# A minibinder against a rhodanese domain-containing protein

The surface this binder covers on its target, a rhodanese domain-containing protein from the FCB group of bacteria, has three parts: a patch on the main domain, a loop rich in proline and acidic residues, and a long C-terminal helix. The binder is a helical miniprotein of 84 residues.

Target sequence: MKSREDLLSAARETIREMSVEEVKVYLDGGNTPALVDIRGLDEWERGHLEGAIHIPRGQLEAEVEEKVPNKGDEVIVYCAGGVRSLLGAVSMQELGYENLISMAGGFGDWEDSHCPFVQPPAPEEDEGPLNEERLTDEIAHLEELIAQKKAKLEAAE

Starting binder sequence: MSREWDEEVIEAFNRILRLLRKRSRREYYEYRAGYEAAMRLLEAKGGDEELLEEISEAMVKAAKARRPSLFARAVARLRRRVFR

Structure prediction before any mutation:
């Protein structure tokens, strides 16, 4: 029988943790680990670490191999408080990720420590609902533009 | 190749980005991240015709597949290959 506490203790035996301050110092030193934010979209929109890759916890196993394709990369996983990310890192370890760190204290401590973060850009004002025909037409137009430019480059050889 | 002929392709992709936001905010943010990375790379390597072609093809491929991470990954890979 495993309790929540048993799962966390086991995770800490195989997943390295770094405090918010340790992560901040590490990033300031010019290191470029993959930063994986496993919070929900609304949390991510309100603020996230600069450069963070967004993979909500419920999508982690389905999306991480595409979004962090090199399993030898150093990865810092974080959530709001450091619990979801610790368990999420265990899941990534089962997928073969070799250099996993969970940020203890999560984004909550990041904010409380006044560490810098970013928000996605505000969207421009658009009118109307999605029109799938418009989207299809625009993709076709882009494809045509690329083909024209490619033909010009080939002719210049 | 100059920034002037790139503007037409860039404007087309921006129109696609605005439409994609209505479908999925998450996909929009992913496409936008790839776009921003591509613009920084083109500024750093202006005049590189092969790079511009590769970025443009990655834009089309990702848009057709509706897989935004393909674009961001392609740009990141190009950046690592090209250098500083």
């Amino acid at each position: 029988m495993k309790s929540r506490e048993d799962l966390l203790s086991a995770a800490r035996e195989t997943i390295r943790e770094m405090s918010v301050e340790e992560v901040k110092v590490y990033l300031d030193g010019g290191n470029t680990p993959a930063l994986v934010d496993i919070r929900g979209l609304d949390e991510w929109e309100r603020g996230h670490l600069e450069g963070a890759i967004h993979i909500p916890r419920g999508q982690l196993e389905a999306e991480v191999e595409e979004k962090v394709p090199n399993k030898g990369d150093e990865v810092i996983v974080y959530c709001a408080g450091g619990v979801r990310s610790l368990l999420g890192a265990v899941s990534m370890q089962e997928l073969g990720y070799e250099n996993l760190i969970s940020m203890a204290g999560g984004f909550g401590d990041w904010e409380d420590s006044h560490c810098p973060f970013v928000q996605p850009p505000a969207p421009e004002e658009d009118e109307g609902p999605l029109n799938e025909e418009r989207l299809t037409d625009e993709i076709a137009h882009l494809e045509e533009l690329i083909a024209q430019k490619k033909a010009k480059l080939e002719a210049a050889e | 190749m100059s920034r002037e002929w790139d503007e037409e392709v860039i404007e087309a992709f921006n129109r696609i980005l605005r439409l994609l936001r209505k479908r999925s905010r998450r996909e929009y943010y992913e496409y936008r991240a790839g776009y921003e990375a591509a613009m920084r790379l083109l500024e750093a390597k202006g005049g590189d015709e092969e790079l511009l072609e590769e970025i443009s093809e990655a834009m089309v491929k990702a848009a057709k597949a509706r897989r935004p991470s393909l674009f961001a990954r392609a740009v990141a890979r190009l950046r690592r290959r090209v250098f500083r």

Every structure and outcome here is computed, and none is a laboratory measurement. Each round mutates the parent sequence, meaning the best design so far, and mutations carry forward only when predicted binding improves.

## The charged side chains facing the domain and loop

Round 1 pairs K22D with R26H. The binder's Lys22 lies against target Asp126 and Leu130 and hydrogen-bonds to the backbone of Gly128. Its Arg26 touches target Leu41 and Pro56, bonds to the His54 backbone and forms a salt bridge with Glu63, close to the like-charged Lys67. True or false: variant and parent sequence are predicted to bind about equally?

Result: False; predicted binding is worse. The variant cannot be placed reliably on the target. Aspartate may be repelled by the acidic loop, and histidine may lack arginine's reach and charge, but their effects cannot be separated.

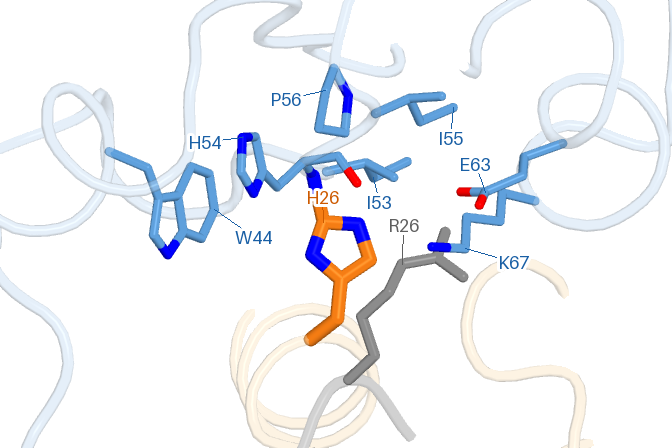
R26H near target His54, Pro56, Glu63 and Lys67, with the old side chain gray, the new one orange and target residues blue. Here and below, any dashes link polar atoms that lie close in one sampled model; the text counts only contacts that most of the models share.

Round 2 brings R18K and R67S. Binder Arg18 forms a salt bridge with target Glu124 and touches Asp126, while binder Arg67 pairs with target Glu66. Is binding predicted to drop?

Result: No, it is predicted to stay level. Lys18 keeps the bridge to target Glu124, whereas Ser67 only grazes Glu66, suggesting that this second bridge is dispensable.

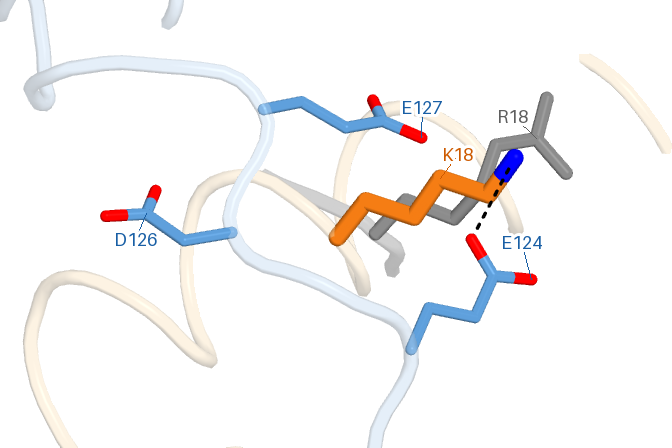
R18K beside target Glu124, Asp126 and Glu127.

Round 3 tries R32Y, where the binder's arginine rests on target Pro121. What happens to complex formation?

Result: It is predicted to be essentially unaffected. Tyrosine rests on the same proline, apparently an even trade in this setting.

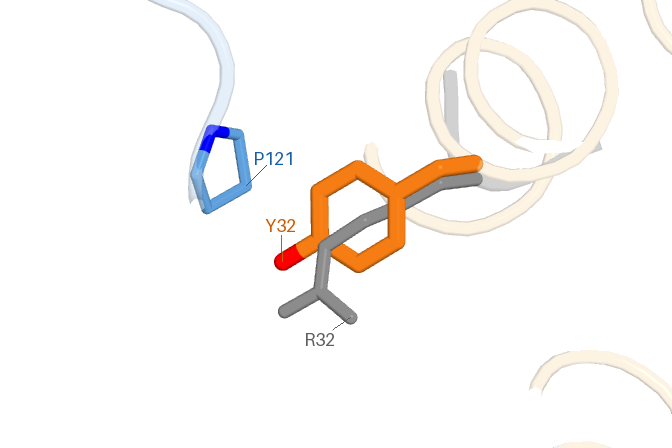
R32Y beside target Pro121.

Round 4 makes R67K, replacing the binder arginine that pairs with target Glu66. Does the binder bind better?

Result: No, predicted binding stays about the same. Lysine finds no lasting contact with the target, another sign that this bridge contributes little.

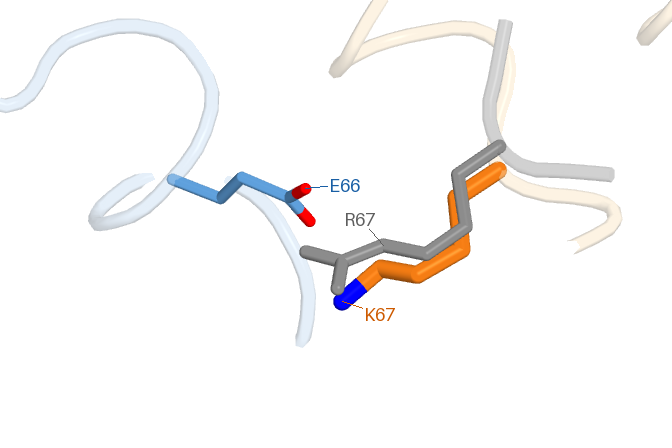
R67K with target Glu66.

Round 5 combines R23K and R26L. Binder Arg23 touches target Leu130 and pairs with Glu132, and binder Arg26 reaches target Leu41, His54, Pro56 and Glu63. In which direction, if any, does binding move?

Result: Downward; predicted binding deteriorates, and the starting design remains the parent sequence. No dependable bound arrangement emerges. Leucine cannot supply arginine's salt bridge or hydrogen bond, a plausible cause, though the shorter Lys23 may contribute.

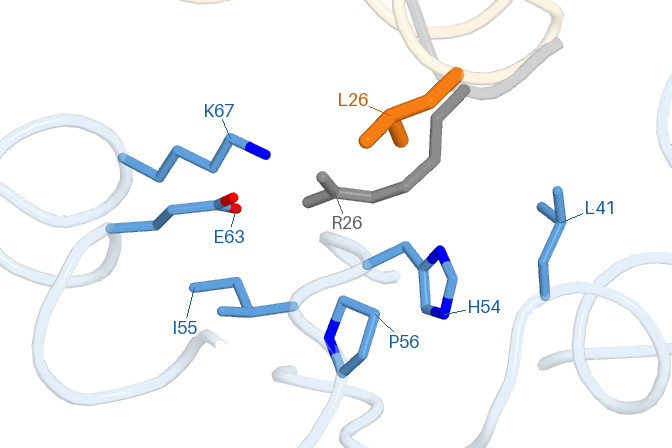
R26L, superimposed on the parent's pose, near target Leu41, His54, Pro56 and Glu63.

## The target's long helix and the loop before it

Round 6 introduces R21Y and K64W. Binder Arg21 leans on target Pro123, and binder Lys64 forms a salt bridge with target Glu143. Do these mutations impair binding?

Result: No, they improve predicted binding, and both enter the parent sequence. Tyr21 stays against target Pro123, while Trp64 spreads over target Thr136, Ile139 and Ala140 and hydrogen-bonds to Glu143. Aromatic rings suit both proline and nonpolar helix surfaces, so either mutation could be responsible.

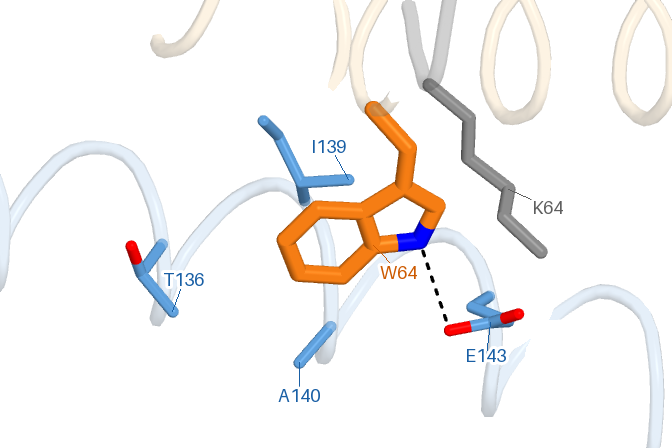
K64W beside target Thr136, Ile139, Ala140 and Glu143.

Round 7 tests R15Y. Binder Arg15 pairs with target Glu138 and hydrogen-bonds to His141. True or false: variant and parent sequence are predicted to bind about equally?

Result: True, the prediction is about level. Tyrosine still touches target Glu138 but loses both polar interactions. A new salt bridge between binder Asp6 and target Lys149 may compensate.

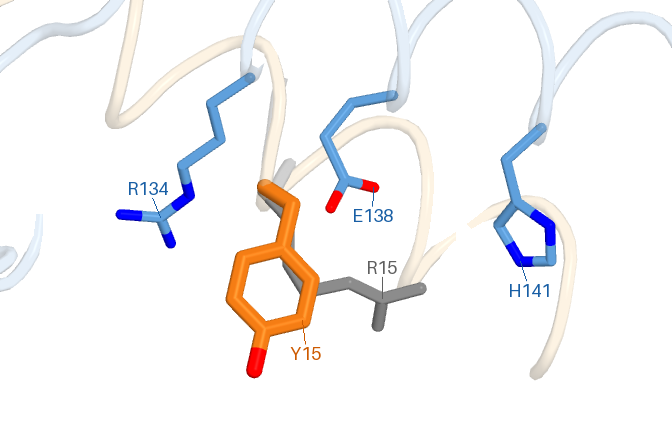
R15Y near target Arg134, Glu138 and His141.

Round 8 joins I16K with R26S. Binder Ile16 nestles among target Glu138, Ile139 and Leu142, while binder Arg26 touches target Pro56 and pairs with Glu63. With both replaced, is binding predicted to drop?

Result: Yes, it is predicted to drop steeply. The variant's placement is too uncertain to describe new contacts. Putting a charge against nonpolar side chains is probably costly, and serine cannot replace the arginine's salt bridge.

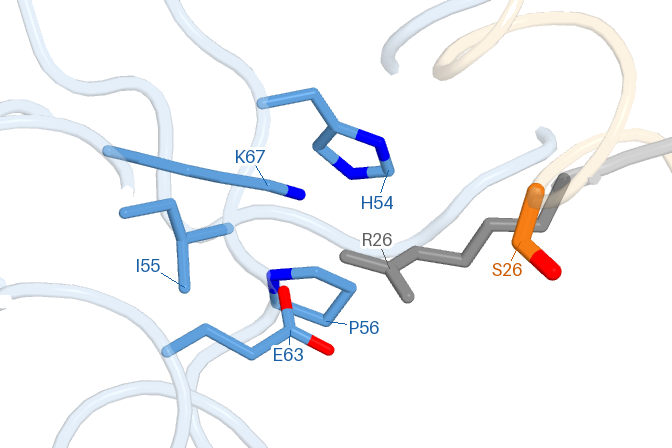
R26S, superimposed on the parent's pose, near target His54, Pro56, Glu63 and Lys67.

Round 9 makes Y28R. Binder Tyr28 hydrogen-bonds to the backbone of target Pro121 and lies against Ala122 and Pro123. How does complex formation respond?

Result: It is predicted to be disfavoured, with no trustworthy model of the bound variant. This lone mutation suggests that a flat ring fits the proline-rich stretch better than a flexible, charged chain.

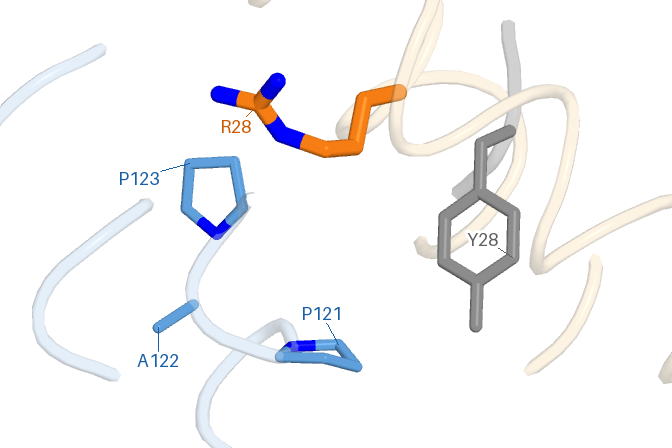
Y28R beside target Pro121, Ala122 and Pro123.

Round 10 tries R18Q. In the current parent sequence, Arg18 touches target Pro123. Does glutamine make a better binder?

Result: No, computed binding is about the same. Gln18 touches target Asp126 instead. With lysine also tolerated earlier, this position seems undemanding.

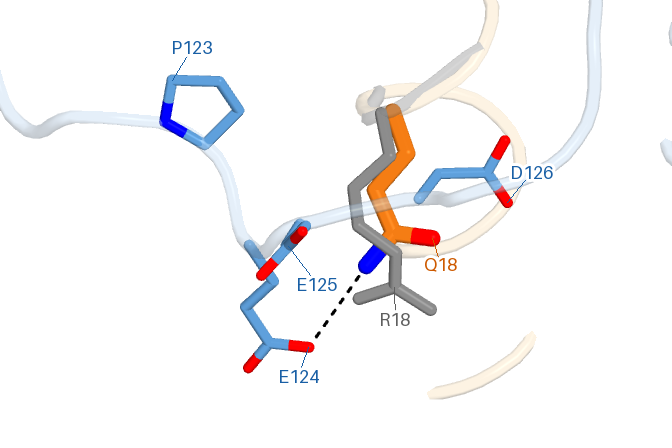
R18Q near target Pro123, Glu124, Glu125 and Asp126.

Round 11 repeats R32Y, now in a binder carrying Tyr21 and Trp64. Arg32 still rests on target Pro121. Which way does binding go, if it moves at all?

Result: Upward; predicted binding improves, and Tyr32 joins the parent sequence. It touches the same proline, while binder Leu19 and Arg23 gain contacts with target Glu138 and Leu135, respectively. The local contact does not explain the difference from round 3. Perhaps the intervening mutations seat the binder so that the ring becomes useful.

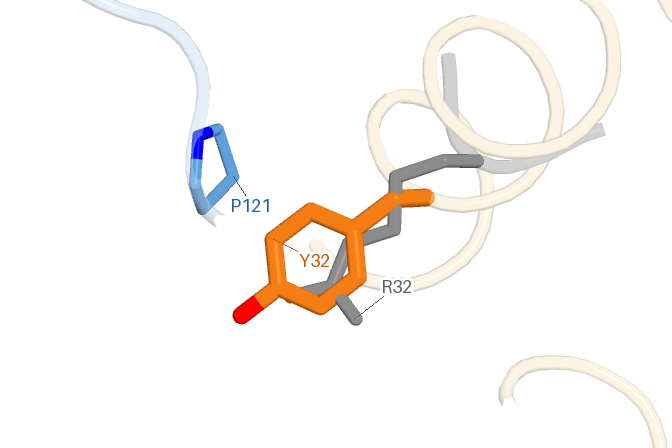
R32Y with target Pro121.

## The binder's third helix and its neighbours

Round 12 makes the reversion W64K. Binder Trp64 now covers target Thr136 and Ile139 and hydrogen-bonds to Glu143. Does restoring lysine impair binding?

Result: No; predicted binding is left intact. Lysine touches target Ile139 and regains its bridge to Glu143. Trp64 stays in the parent sequence but appears inessential here, a caution against crediting it alone for round 6.

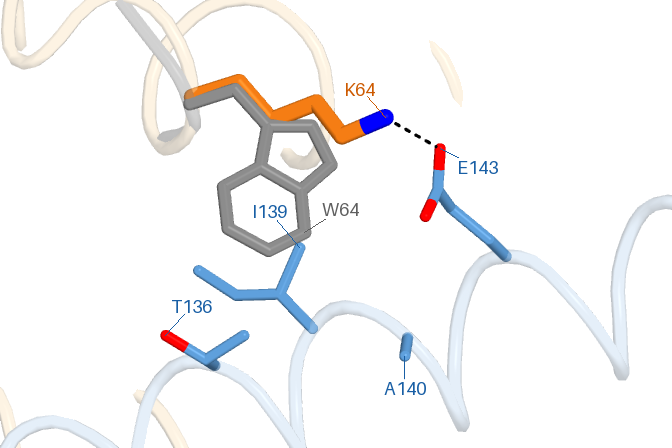
W64K beside target Thr136, Ile139, Ala140 and Glu143.

Round 13 introduces A63L, where the binder's alanine meets target Ile139. True or false: predicted binding is about equal to that of the parent sequence?

Result: False; the variant is predicted to bind better, and Leu63 carries forward. Leucine meets the same isoleucine and probably fills the nonpolar space beside it more fully. Elsewhere, some contacts are lost, while binder Glu8 gains a bridge to target Lys149 and binder Tyr32 reaches target Pro120.

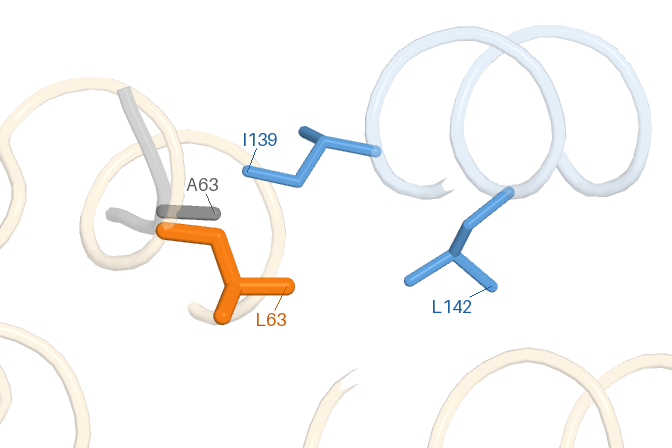
A63L near target Ile139 and Leu142.

Round 14 tests V60K. Binder Val60 sits against target Glu143. Assume lysine takes its place: is binding predicted to drop?

Result: Yes, it is predicted to drop. Lysine touches the glutamate without forming a salt bridge, and other contacts disappear, including that of binder Met59 with target Leu142. The long, charged chain may disturb the local fit without earning anything from the nearby opposite charge.

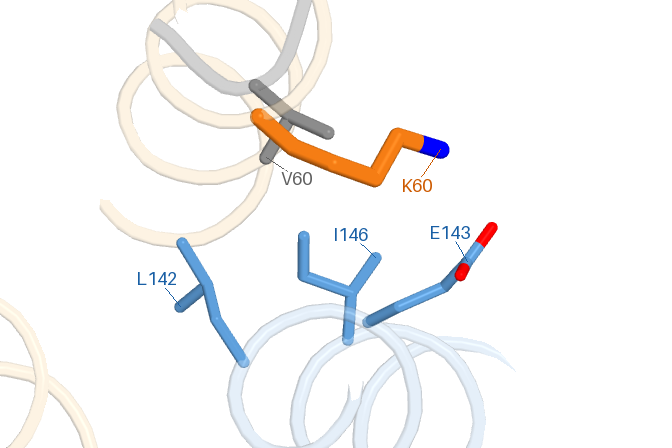
V60K near target Leu142, Glu143 and Ile146.

Round 15 combines I16M and E30I. Binder Ile16 contacts target Glu138, Ile139 and Leu142. Binder Glu30 pairs with target Lys67, though it also lies near the like-charged Glu63. What is the outlook for complex formation?

Result: It is predicted to be strongly disfavoured. Met16 keeps target Glu138 and Ile139 but trades Leu142 for Leu135, and Ile30 scarcely reaches target Lys67. Binder Ala12 also loses target Leu142. Altered packing, the missing salt bridge or both could account for the fall.

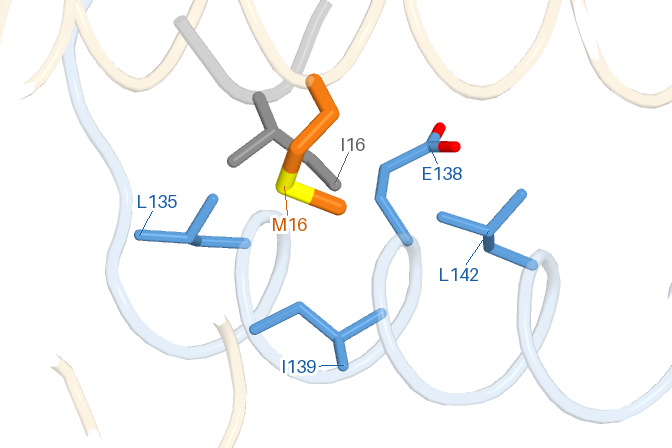
I16M among target Leu135, Glu138, Ile139 and Leu142.

## The interface as a whole

The best design in the series carries R21Y, R32Y, A63L and K64W, and its predicted binding is far better than that of the start, with a confidently modelled interface.

Final binder sequence: MSREWDEEVIEAFNRILRLLYKRSRREYYEYYAGYEAAMRLLEAKGGDEELLEEISEAMVKALWARRPSLFARAVARLRRRVFR

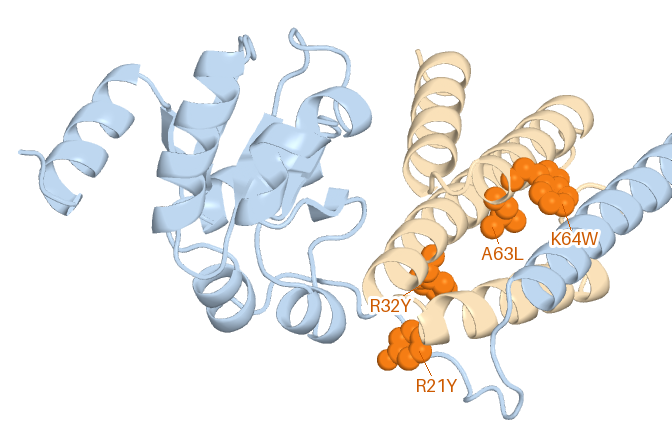
The final complex, with the target pale blue, the binder pale orange and the side chains that differ from the start as orange spheres.

What does this target want from a binder? Along its long helix, the predictions favour nonpolar side chains: binder Ile16 and Leu63 against target Ile139, with binder Val60 nearby and Leu19 and Leu20 covering target Leu135. Binder position 64 accepts tryptophan or lysine. Along the target's prolines, they favour tyrosine at binder position 28 and, depending on the surrounding sequence, at 32. Tyr21 fits this pattern but is never tested alone.

Charges appear to matter unevenly. Binder positions 15, 18 and 67 tolerate losing arginine, whereas the predictions favour keeping Lys22, Arg23 and Arg26 opposite the target's acidic residues, and Glu30 opposite target Lys67. The evidence for those four comes only from paired mutations, although every variant lacking Arg26 fares worse. Finally, the predictions argue against arginine at binder position 28, lysine at 60 and disturbing Ile16, which is replaced in both of the steepest declines.